Interviewer: The target is a GIY-YIG domain-containing protein from Brachyspira: MEDNKSYYVYIILCETDSYYTGITNDLINRFNKHAKGRGANYTKFRKPLRYLSAWKVENVNIALSVEHYIKSVDKKIKTMFIENKRLLKSYYIKEMKNKKKDFNINISIKSLSKKDIEYINNSVYNNTI

The starting antibody Fv is: VH: QVQLQESGPGLVKPSETLSLTCTVSGFSVRGYFLHWVRQAPGKGLEWLGVISGVGKTGYNTPFTSRLTISVDTSKNQFSLKLSSVTAADTAVYYCARLDLLAIAHWGQGTLVTVSS VL: EIVLTQSPDFQSVTPKEKVTITCRASQSISTALHWYQQKPDQSPKLLIKHADTLASGIPSRFSGSGSGTDFTLTINSLEAEDAATYYCQQYKSKPLTFGQGTKLEIK

Predicted starting complex, target first:
């Protein structure tokens, strides 16, 4: 079965200076859910401030796998991915090849630009009041 | 272009309340952690506190009873009030924005003198 | 509260020399330390993030190292414009704290 939706893996900055990693097919709607306390138990007590980074991935299975990988690394490594978004793909592939030597490296992980993230953040500020 | 600018009275009498406003441009206060830092003449930097764009605050221990930091997202501003001031509160006051984990954008600073 | 102690408090140096400034934390802060430069009558300027990462627009003659409790800022070929006071700052826990500062002067 083919999945015809765009999928994103994202990192948001929350209160208490913490990161939250998740996946969605709609970044604006997902942020609004978090901001209203309807997104996850984690963000009920740690309200979101803004998206720090996001990556467009080709399907939900890749999204879940990349999300799990990002959750497995410490905050310094997450910060490196936020500052150097292209590094995520290479580190993820290296990790997956260590787990499965015939892992298919022909996958699409494309970072959203700094301007794209800024646009999304400005859009959510105007809608979540 | 990210900019922060402190404003408020440069002279405050002892026992009164010091009140400053930081006006920002190039970003929305709603999305960021926003800091106040001060520096007494000839002395080092002293962190006063932080507010998130959704209103959660954290204050340095000596100031917990006297300091209030607030944010007004509609005006794109955040503010500092320090009550019961003395000459020891004479300092340059900076507002600043956290970028990721580092305070990377600072206002010019404003000198507040506490004197009779 | 985490206390940061810098050494030296003051240093007079010749242009083109290598300069080393240290910062010691009262407890382990991993790599949660930044370095700032402050010139007279100016606001602080971020130099080094996360102990070892050069901030945007900062010349490559600046570098940082260390983890745990001992940190070093290095200026590999001092220039006249580097005359300033340098501060370390930890962000491991609140309250955020700064070192007392190291003033560099040029001979």
């Amino acid at each position: 079965m083919e999945d015809n939706k765009s999928y994103y893996v994202y990192i948001i900055l929350c209160e208490t200076d913490s990161y939250y990693t998740g996946i969605t097919n709609d970044l604006i709607n997902r942020f609004n859910k978090h901001a209203k306390g309807r997104g996850a138990n984690y963000t009920k007590f740690r309200k979101p401030l803004r998206y720090l980074s996001a990556w467009k991935v080709e399907n939900v299975n890749i999204a879940l796998s990349v999300e799990h990988y990002i959750k497995s690394v410490d905050k310094k490594i997450k910060t490196m991915f936020i500052e150097n978004k292209r590094l995520l793909k290479s580190y993820y592939i290296k990790e997956m090849k260590n787990k499965k030597k015939d892992f298919n490296i022909n996958i699409s992980i494309k970072s959203l630009s700094k301007k794209d993230i800024e646009y999304i953040n400005n859009s959510v500020y105007n809608n979540t009041i | 272009q990210v900019q922060l600018q402190e404003s408020g009275p440069g002279l405050v009498k002892p026992s009164e309340t010091l009140s400053l406003t930081c006006t920002v441009s190039g970003f929305s206060v709603r999305g960021y952690f926003l800091h106040w830092v001060r520096q007494a003449p000839g002395k080092g930097l002293e962190w006063l506190g932080v507010i998130s764009g959704v209103g959660k605050t954290g204050y340095n221990t000596p100031f917990t009873s006297r300091l209030t930091i607030s944010v007004d997202t509609s005006k794109n501003q955040f503010s500092l009030k320090l009550s019961s001031v003395t000459a020891a509160d004479t300092a340059v006051y900076y507002c600043a924005r956290l970028d990721l984990l580092a305070i990377a954008h600072w206002g010019q600073g404003t000198l507040v003198t506490v004197s009779s | 509260e985490i206390v940061l102690t810098q050494s030296p408090d003051f240093q007079s140096v010749t242009p083109k020399e290598k300069v080393t400034i240290t910062c010691r934390a009262s407890q382990s802060i991993s790599t949660a330390l930044h370095w700032y430069q402050q010139k007279p009558d100016q606001s602080p300027k971020l130099l080094i993030k996360h102990a070892d990462t050069l901030a945007s627009g900062i010349p490559s003659r600046f570098s940082g190292s260390g983890s745990g409790t001992d940190f070093t800022l290095t200026i590999n070929s001092l220039e006249a414009e580097d005359a300033a006071t340098y501060y370390c700052q930890q962000y491991k826990s609140k309250p955020l704290t700064f070192g007392q500062g190291t003033k560099l002067e040029i001979k």

Designer: All structures and binding effects here are model predictions, so experiments might show something different.

Interviewer: The first trial changes R to Y at position H:30 and S to G at H:52, numbering sequentially along the heavy (H:) and light (L:) chains. Is binding lost?

Designer: Yes, predicted binding declines sharply. H:R30 hydrogen-bonds to the backbone of target P48 and rests against target Y125, while H:S52 touches target L49. The variant has no reliable pose, so I cannot separate the two effects.

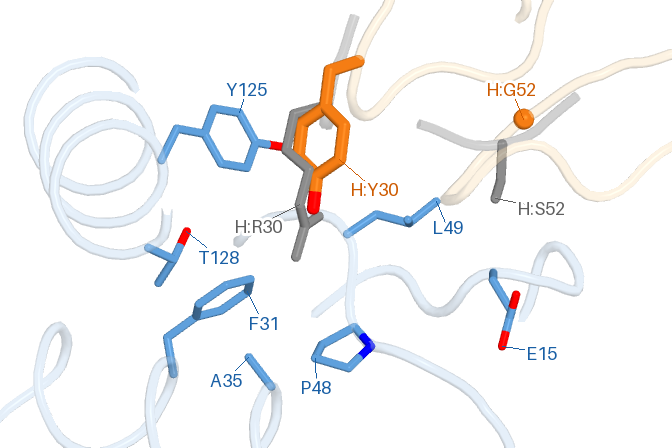
R to Y at H:30 and S to G at H:52 near target P48, L49 and Y125, with old side chains gray, new ones orange and target residues blue. Dashes in these pictures mark polar contacts in a single prediction; some don't hold up in repeat predictions, and the text doesn't count them.

Interviewer: Do R to E at H:30 and K to L at L:49 compromise recognition?

Designer: Yes, modelled recognition suffers badly, with no convincing placement. Leucine cannot keep the salt bridge from framework residue L:K49 to target E83, and glutamate reverses the charge at H:30. Either could be responsible.

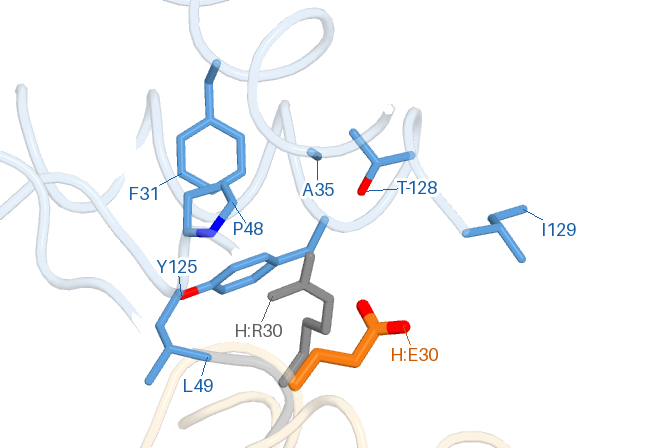
R to E at H:30, overlaid on the parent pose near target P48 and Y125.

Interviewer: I need a binder at least as good as the parent sequence. Do V to Y at H:54, L to V at H:100 and T to Q at L:31 clear that bar?

Designer: Yes, the variant roughly matches it in prediction, though the parent sequence stays. H:L100 contacts target L52, T79, I82 and E83, whereas the shorter valine reaches only I82. H:Y54 gains a hydrogen bond to the target P48 backbone as H:R30 loses its own, and L:Q31 bonds to target K76. Gains and losses may cancel.

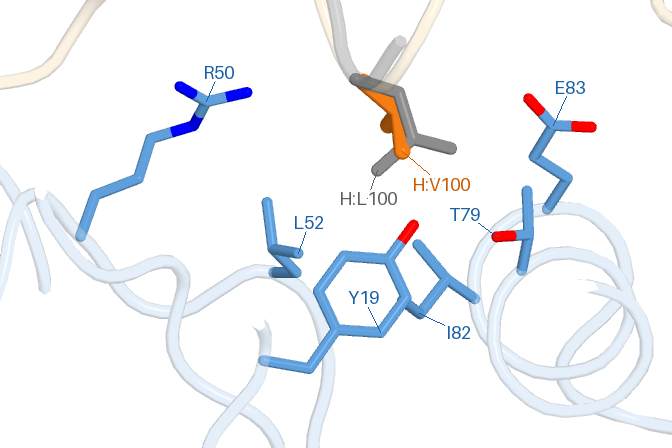
L to V at H:100 among target L52, T79, I82 and E83.

Interviewer: True or false: R to I at H:30, Y to W at H:32 and L to F at H:100 strengthen binding.

Designer: False; predicted binding gets much weaker, with no dependable pose. Isoleucine cannot make arginine's side-chain hydrogen bond, and larger rings may crowd target R50, where H:Y32 lies, or the patch around target I82.

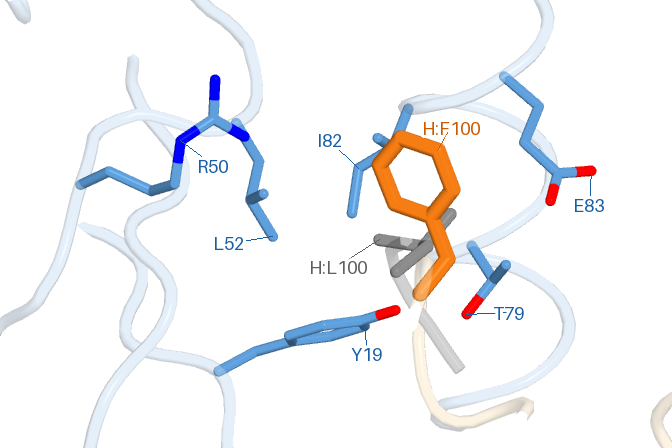
L to F at H:100 near target L52, T79 and I82.

Interviewer: Is binding lost with Y to F at H:32 and L to F at H:101?

Designer: Yes, computed binding falls steeply. The ring against target R50 loses its hydroxyl, and H:101, which only grazes target D17, Y19 and T79, gains bulk. Without a trustworthy pose, the contacts leave the drop unexplained.

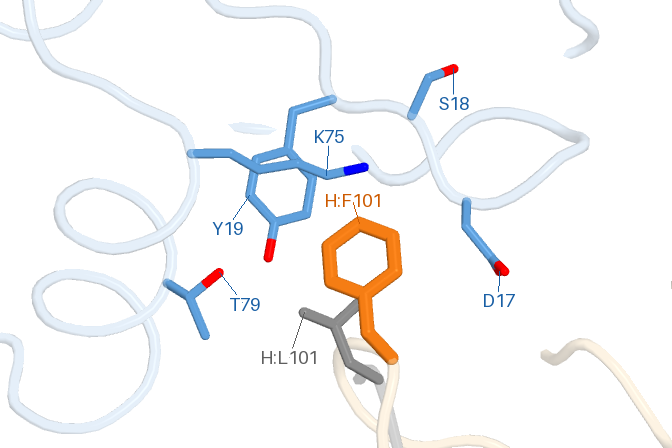
L to F at H:101 near target D17, Y19 and T79.

Interviewer: Do K to H at H:56 and T to W at L:31 compromise recognition?

Designer: No, predicted recognition is essentially unaffected. Histidine stays against target E15 and adds a hydrogen bond to it. Tryptophan leans on target K76, which threonine hardly reaches, and L:D52 forms a salt bridge to that lysine. The extra contacts bring no clear benefit, so the parent sequence stays.

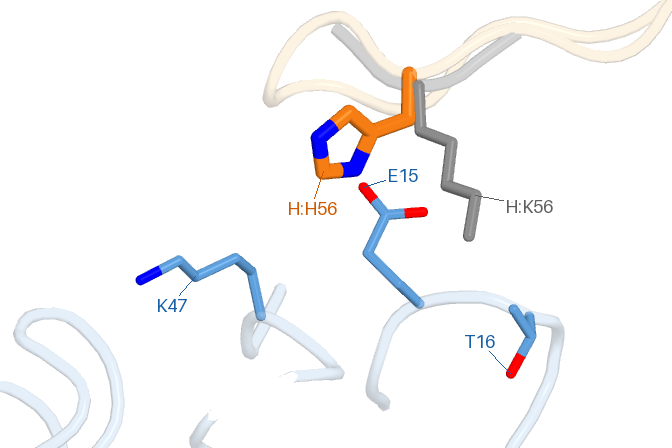
K to H at H:56 beside target E15, T16 and K47.

Interviewer: Does a variant with R to K at H:30 and L to F at H:100 at least equal the parent sequence?

Designer: No, it is predicted to fall far short, with no settled pose. Lysine keeps the charge but lacks arginine's reach and branched hydrogen-bonding group, while phenylalanine may fit leucine's site poorly.

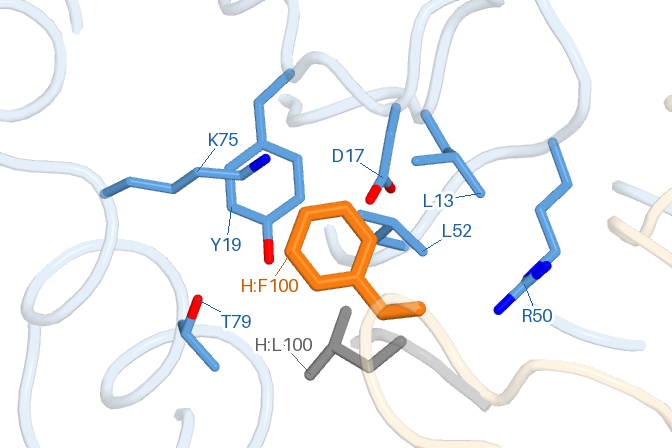
L to F at H:100, overlaid on the parent pose near target Y19, L52 and T79.

Interviewer: True or false: F to L at H:33 and A to D at L:32 strengthen binding.

Designer: True, predicted binding improves, and both changes enter the parent sequence. H:L33 keeps target D17 and L49 but gives up target L13 and E15. Meanwhile, H:S52 reaches target E15 and H:L101 reaches target K75. The smaller side chain may let neighbouring loops settle, but L:32 could also contribute, despite having no steady contact before or after.

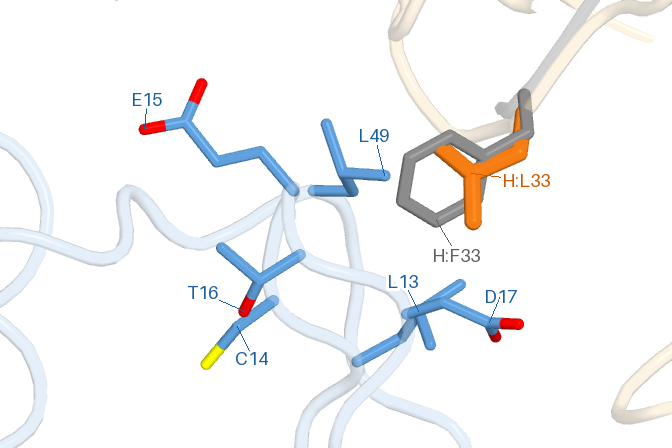
F to L at H:33 near target L13, E15, D17 and L49.

Interviewer: Is binding lost with V to I at H:54 and L to S at H:101?

Designer: Yes, modelled binding declines greatly. Isoleucine keeps valine's contacts with target E15, K47 and L49. Serine gives up leucine's packing against target K75 and only brushes target D17, so that uncompensated loss may be the cost.

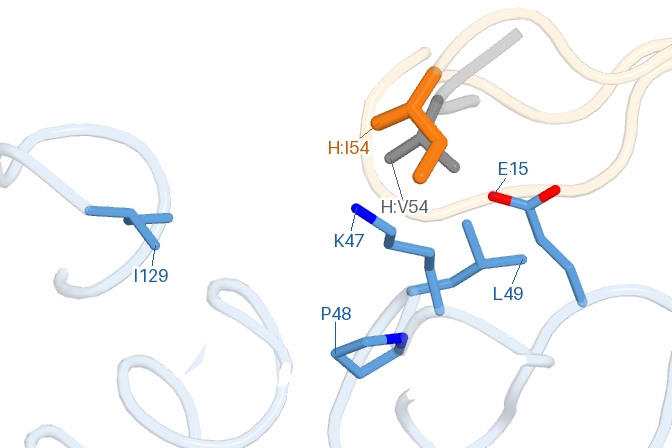
V to I at H:54 near target E15, K47 and L49.

Interviewer: Do K to L at H:56 and L to D at H:101 compromise recognition?

Designer: Yes, predicted recognition is severely compromised, and no credible pose emerges. H:K56 lies against target E15 and T16, so leucine removes a positive charge beside an acid. Aspartate at H:101 might pair with target K75, but could also repel target D17.

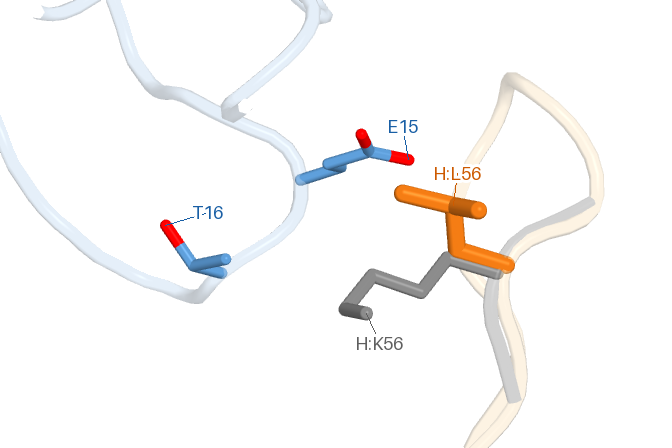
K to L at H:56, overlaid on the parent pose beside target E15 and T16.

Interviewer: With R to Y at H:30 and L to Y at H:100, is the binder at least as good as the parent sequence?

Designer: No, its expected binding falls far short, and its placement is uncertain. In the parent sequence, H:R30 hydrogen-bonds to target T128 and the target L49 backbone. Tyrosine probably cannot bridge both, and at H:100 it may be too bulky.

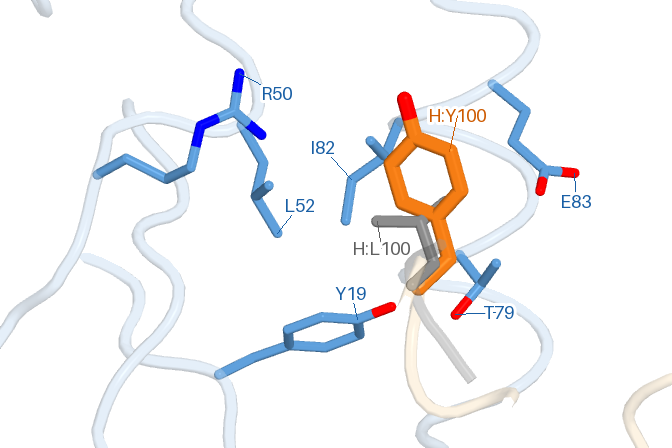
L to Y at H:100 near target L52, I82 and E83.

Interviewer: True or false: G to D at H:31 and L to F at H:33 strengthen binding.

Designer: False; computed binding is far weaker, without a reliable pose. The H:G31 backbone hydrogen-bonds to target R50, and adding a side chain may disturb that geometry. The starting design accommodates H:F33, so I suspect the aspartate, though this trial does not isolate it.

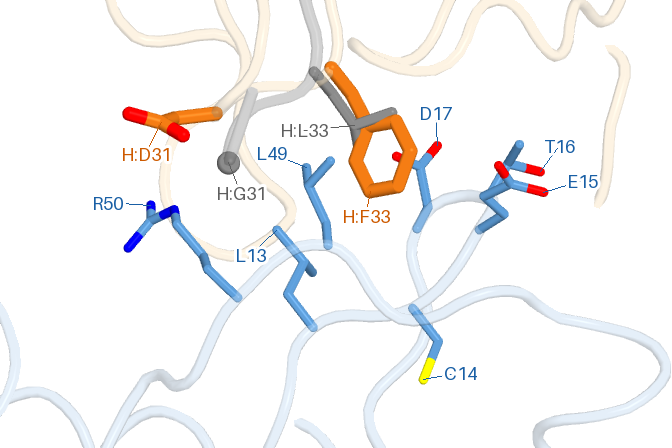
G to D at H:31 and L to F at H:33 near target D17, L49 and R50.

Interviewer: Is binding lost with L to V at H:33, L to Y at H:100 and D to I at L:32?

Designer: Yes, predicted binding drops heavily, leaving no clear pose. Valine may be too short for target D17 and L49, and H:100 again carries a ring. The contacts say little about L:32.

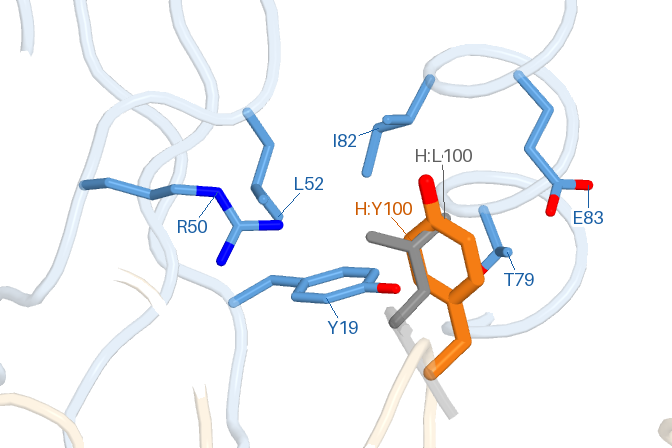
L to Y at H:100, overlaid on the parent pose near target L52, T79 and I82.

Interviewer: Do S to V at H:28 and Y to H at L:91 compromise recognition?

Designer: No, modelled recognition improves, and both changes carry forward. L:Y91 has no stable contact, whereas histidine touches and hydrogen-bonds to target D17. Valine keeps serine's contact with target Y125, offering the ring a more hydrophobic partner, and H:L33 gains target E15. Either change could help.

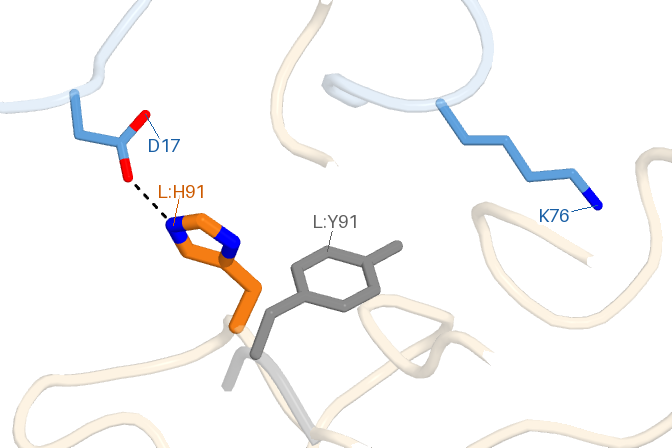
Y to H at L:91 near target D17 and K76.

Interviewer: The bar is still the parent sequence. Do V to I at H:54, K to R at H:56 and L to S at H:101 clear it?

Designer: Yes, the variant surpasses it in prediction, and all three are kept. H:I54 retains valine's contacts, while H:R56 stays against target E15 and T16 and adds a hydrogen bond to the target F45 backbone. H:S101 trades packing against target D17, Y19 and K75 for a hydrogen bond to that lysine. L:D32 loses a salt bridge it has by now formed with target K75, and L:H91 loses its packing on target D17.

The same H:54 and H:101 changes fare badly in the earlier trial, so the difference presumably comes from H:R56, the intervening H:V28 and L:H91, or their combination.

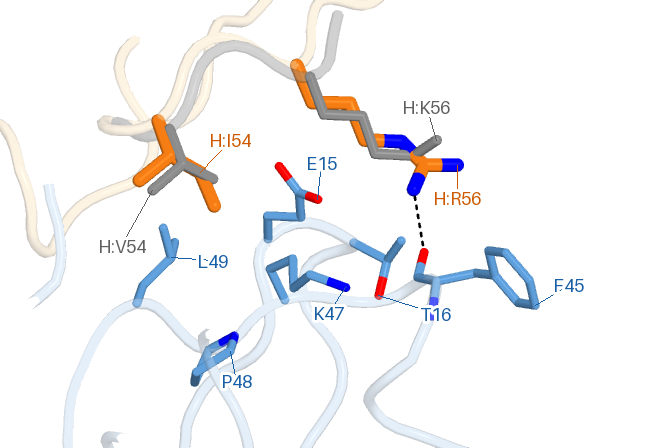
V to I at H:54 and K to R at H:56 near target E15, T16, F45 and K47.

Interviewer: Which design is best overall?

Designer: This last one, predicted to bind far better than the start. It carries H:V28, H:L33, H:I54, H:R56, H:S101, L:D32 and L:H91: VH: QVQLQESGPGLVKPSETLSLTCTVSGFVVRGYLLHWVRQAPGKGLEWLGVISGIGRTGYNTPFTSRLTISVDTSKNQFSLKLSSVTAADTAVYYCARLDLSAIAHWGQGTLVTVSS VL: EIVLTQSPDFQSVTPKEKVTITCRASQSISTDLHWYQQKPDQSPKLLIKHADTLASGIPSRFSGSGSGTDFTLTINSLEAEDAATYYCQQHKSKPLTFGQGTKLEIK

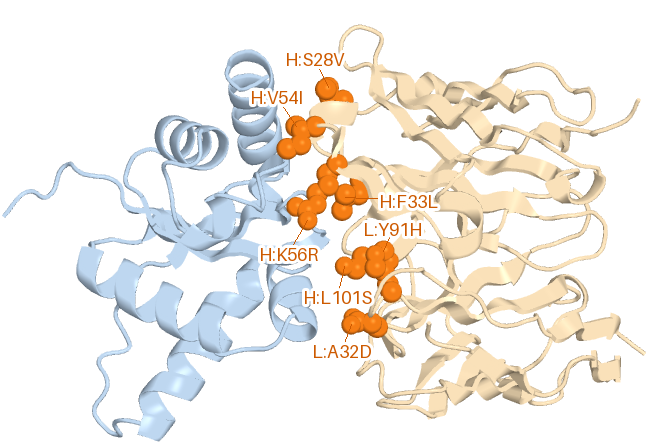
The final complex, with the target pale blue, the binder pale orange and changed side chains as orange spheres.

Interviewer: What does this target want from a binder?

Designer: The predictions favor moderately sized aliphatic side chains for packing: H:L100 against target L52, T79 and I82, H:L33 and H:I54 around target L49, and H:V28 on target Y125. They favor arginines at H:30 and H:56 for reaching the target backbone, with H:G31 and H:Y32 holding target R50.

Polar partners meet the target's charges. H:S52, L:H91 and H:S101 hydrogen-bond to target E15, D17 and K75, respectively, while L:K49 and L:D52 form salt bridges with target E83 and K76.

The predictions disfavor replacing H:R30 or H:Y32, or putting an aromatic ring at H:100. Every such variant fares far worse, although each carries other changes too, so these cautions remain inferences.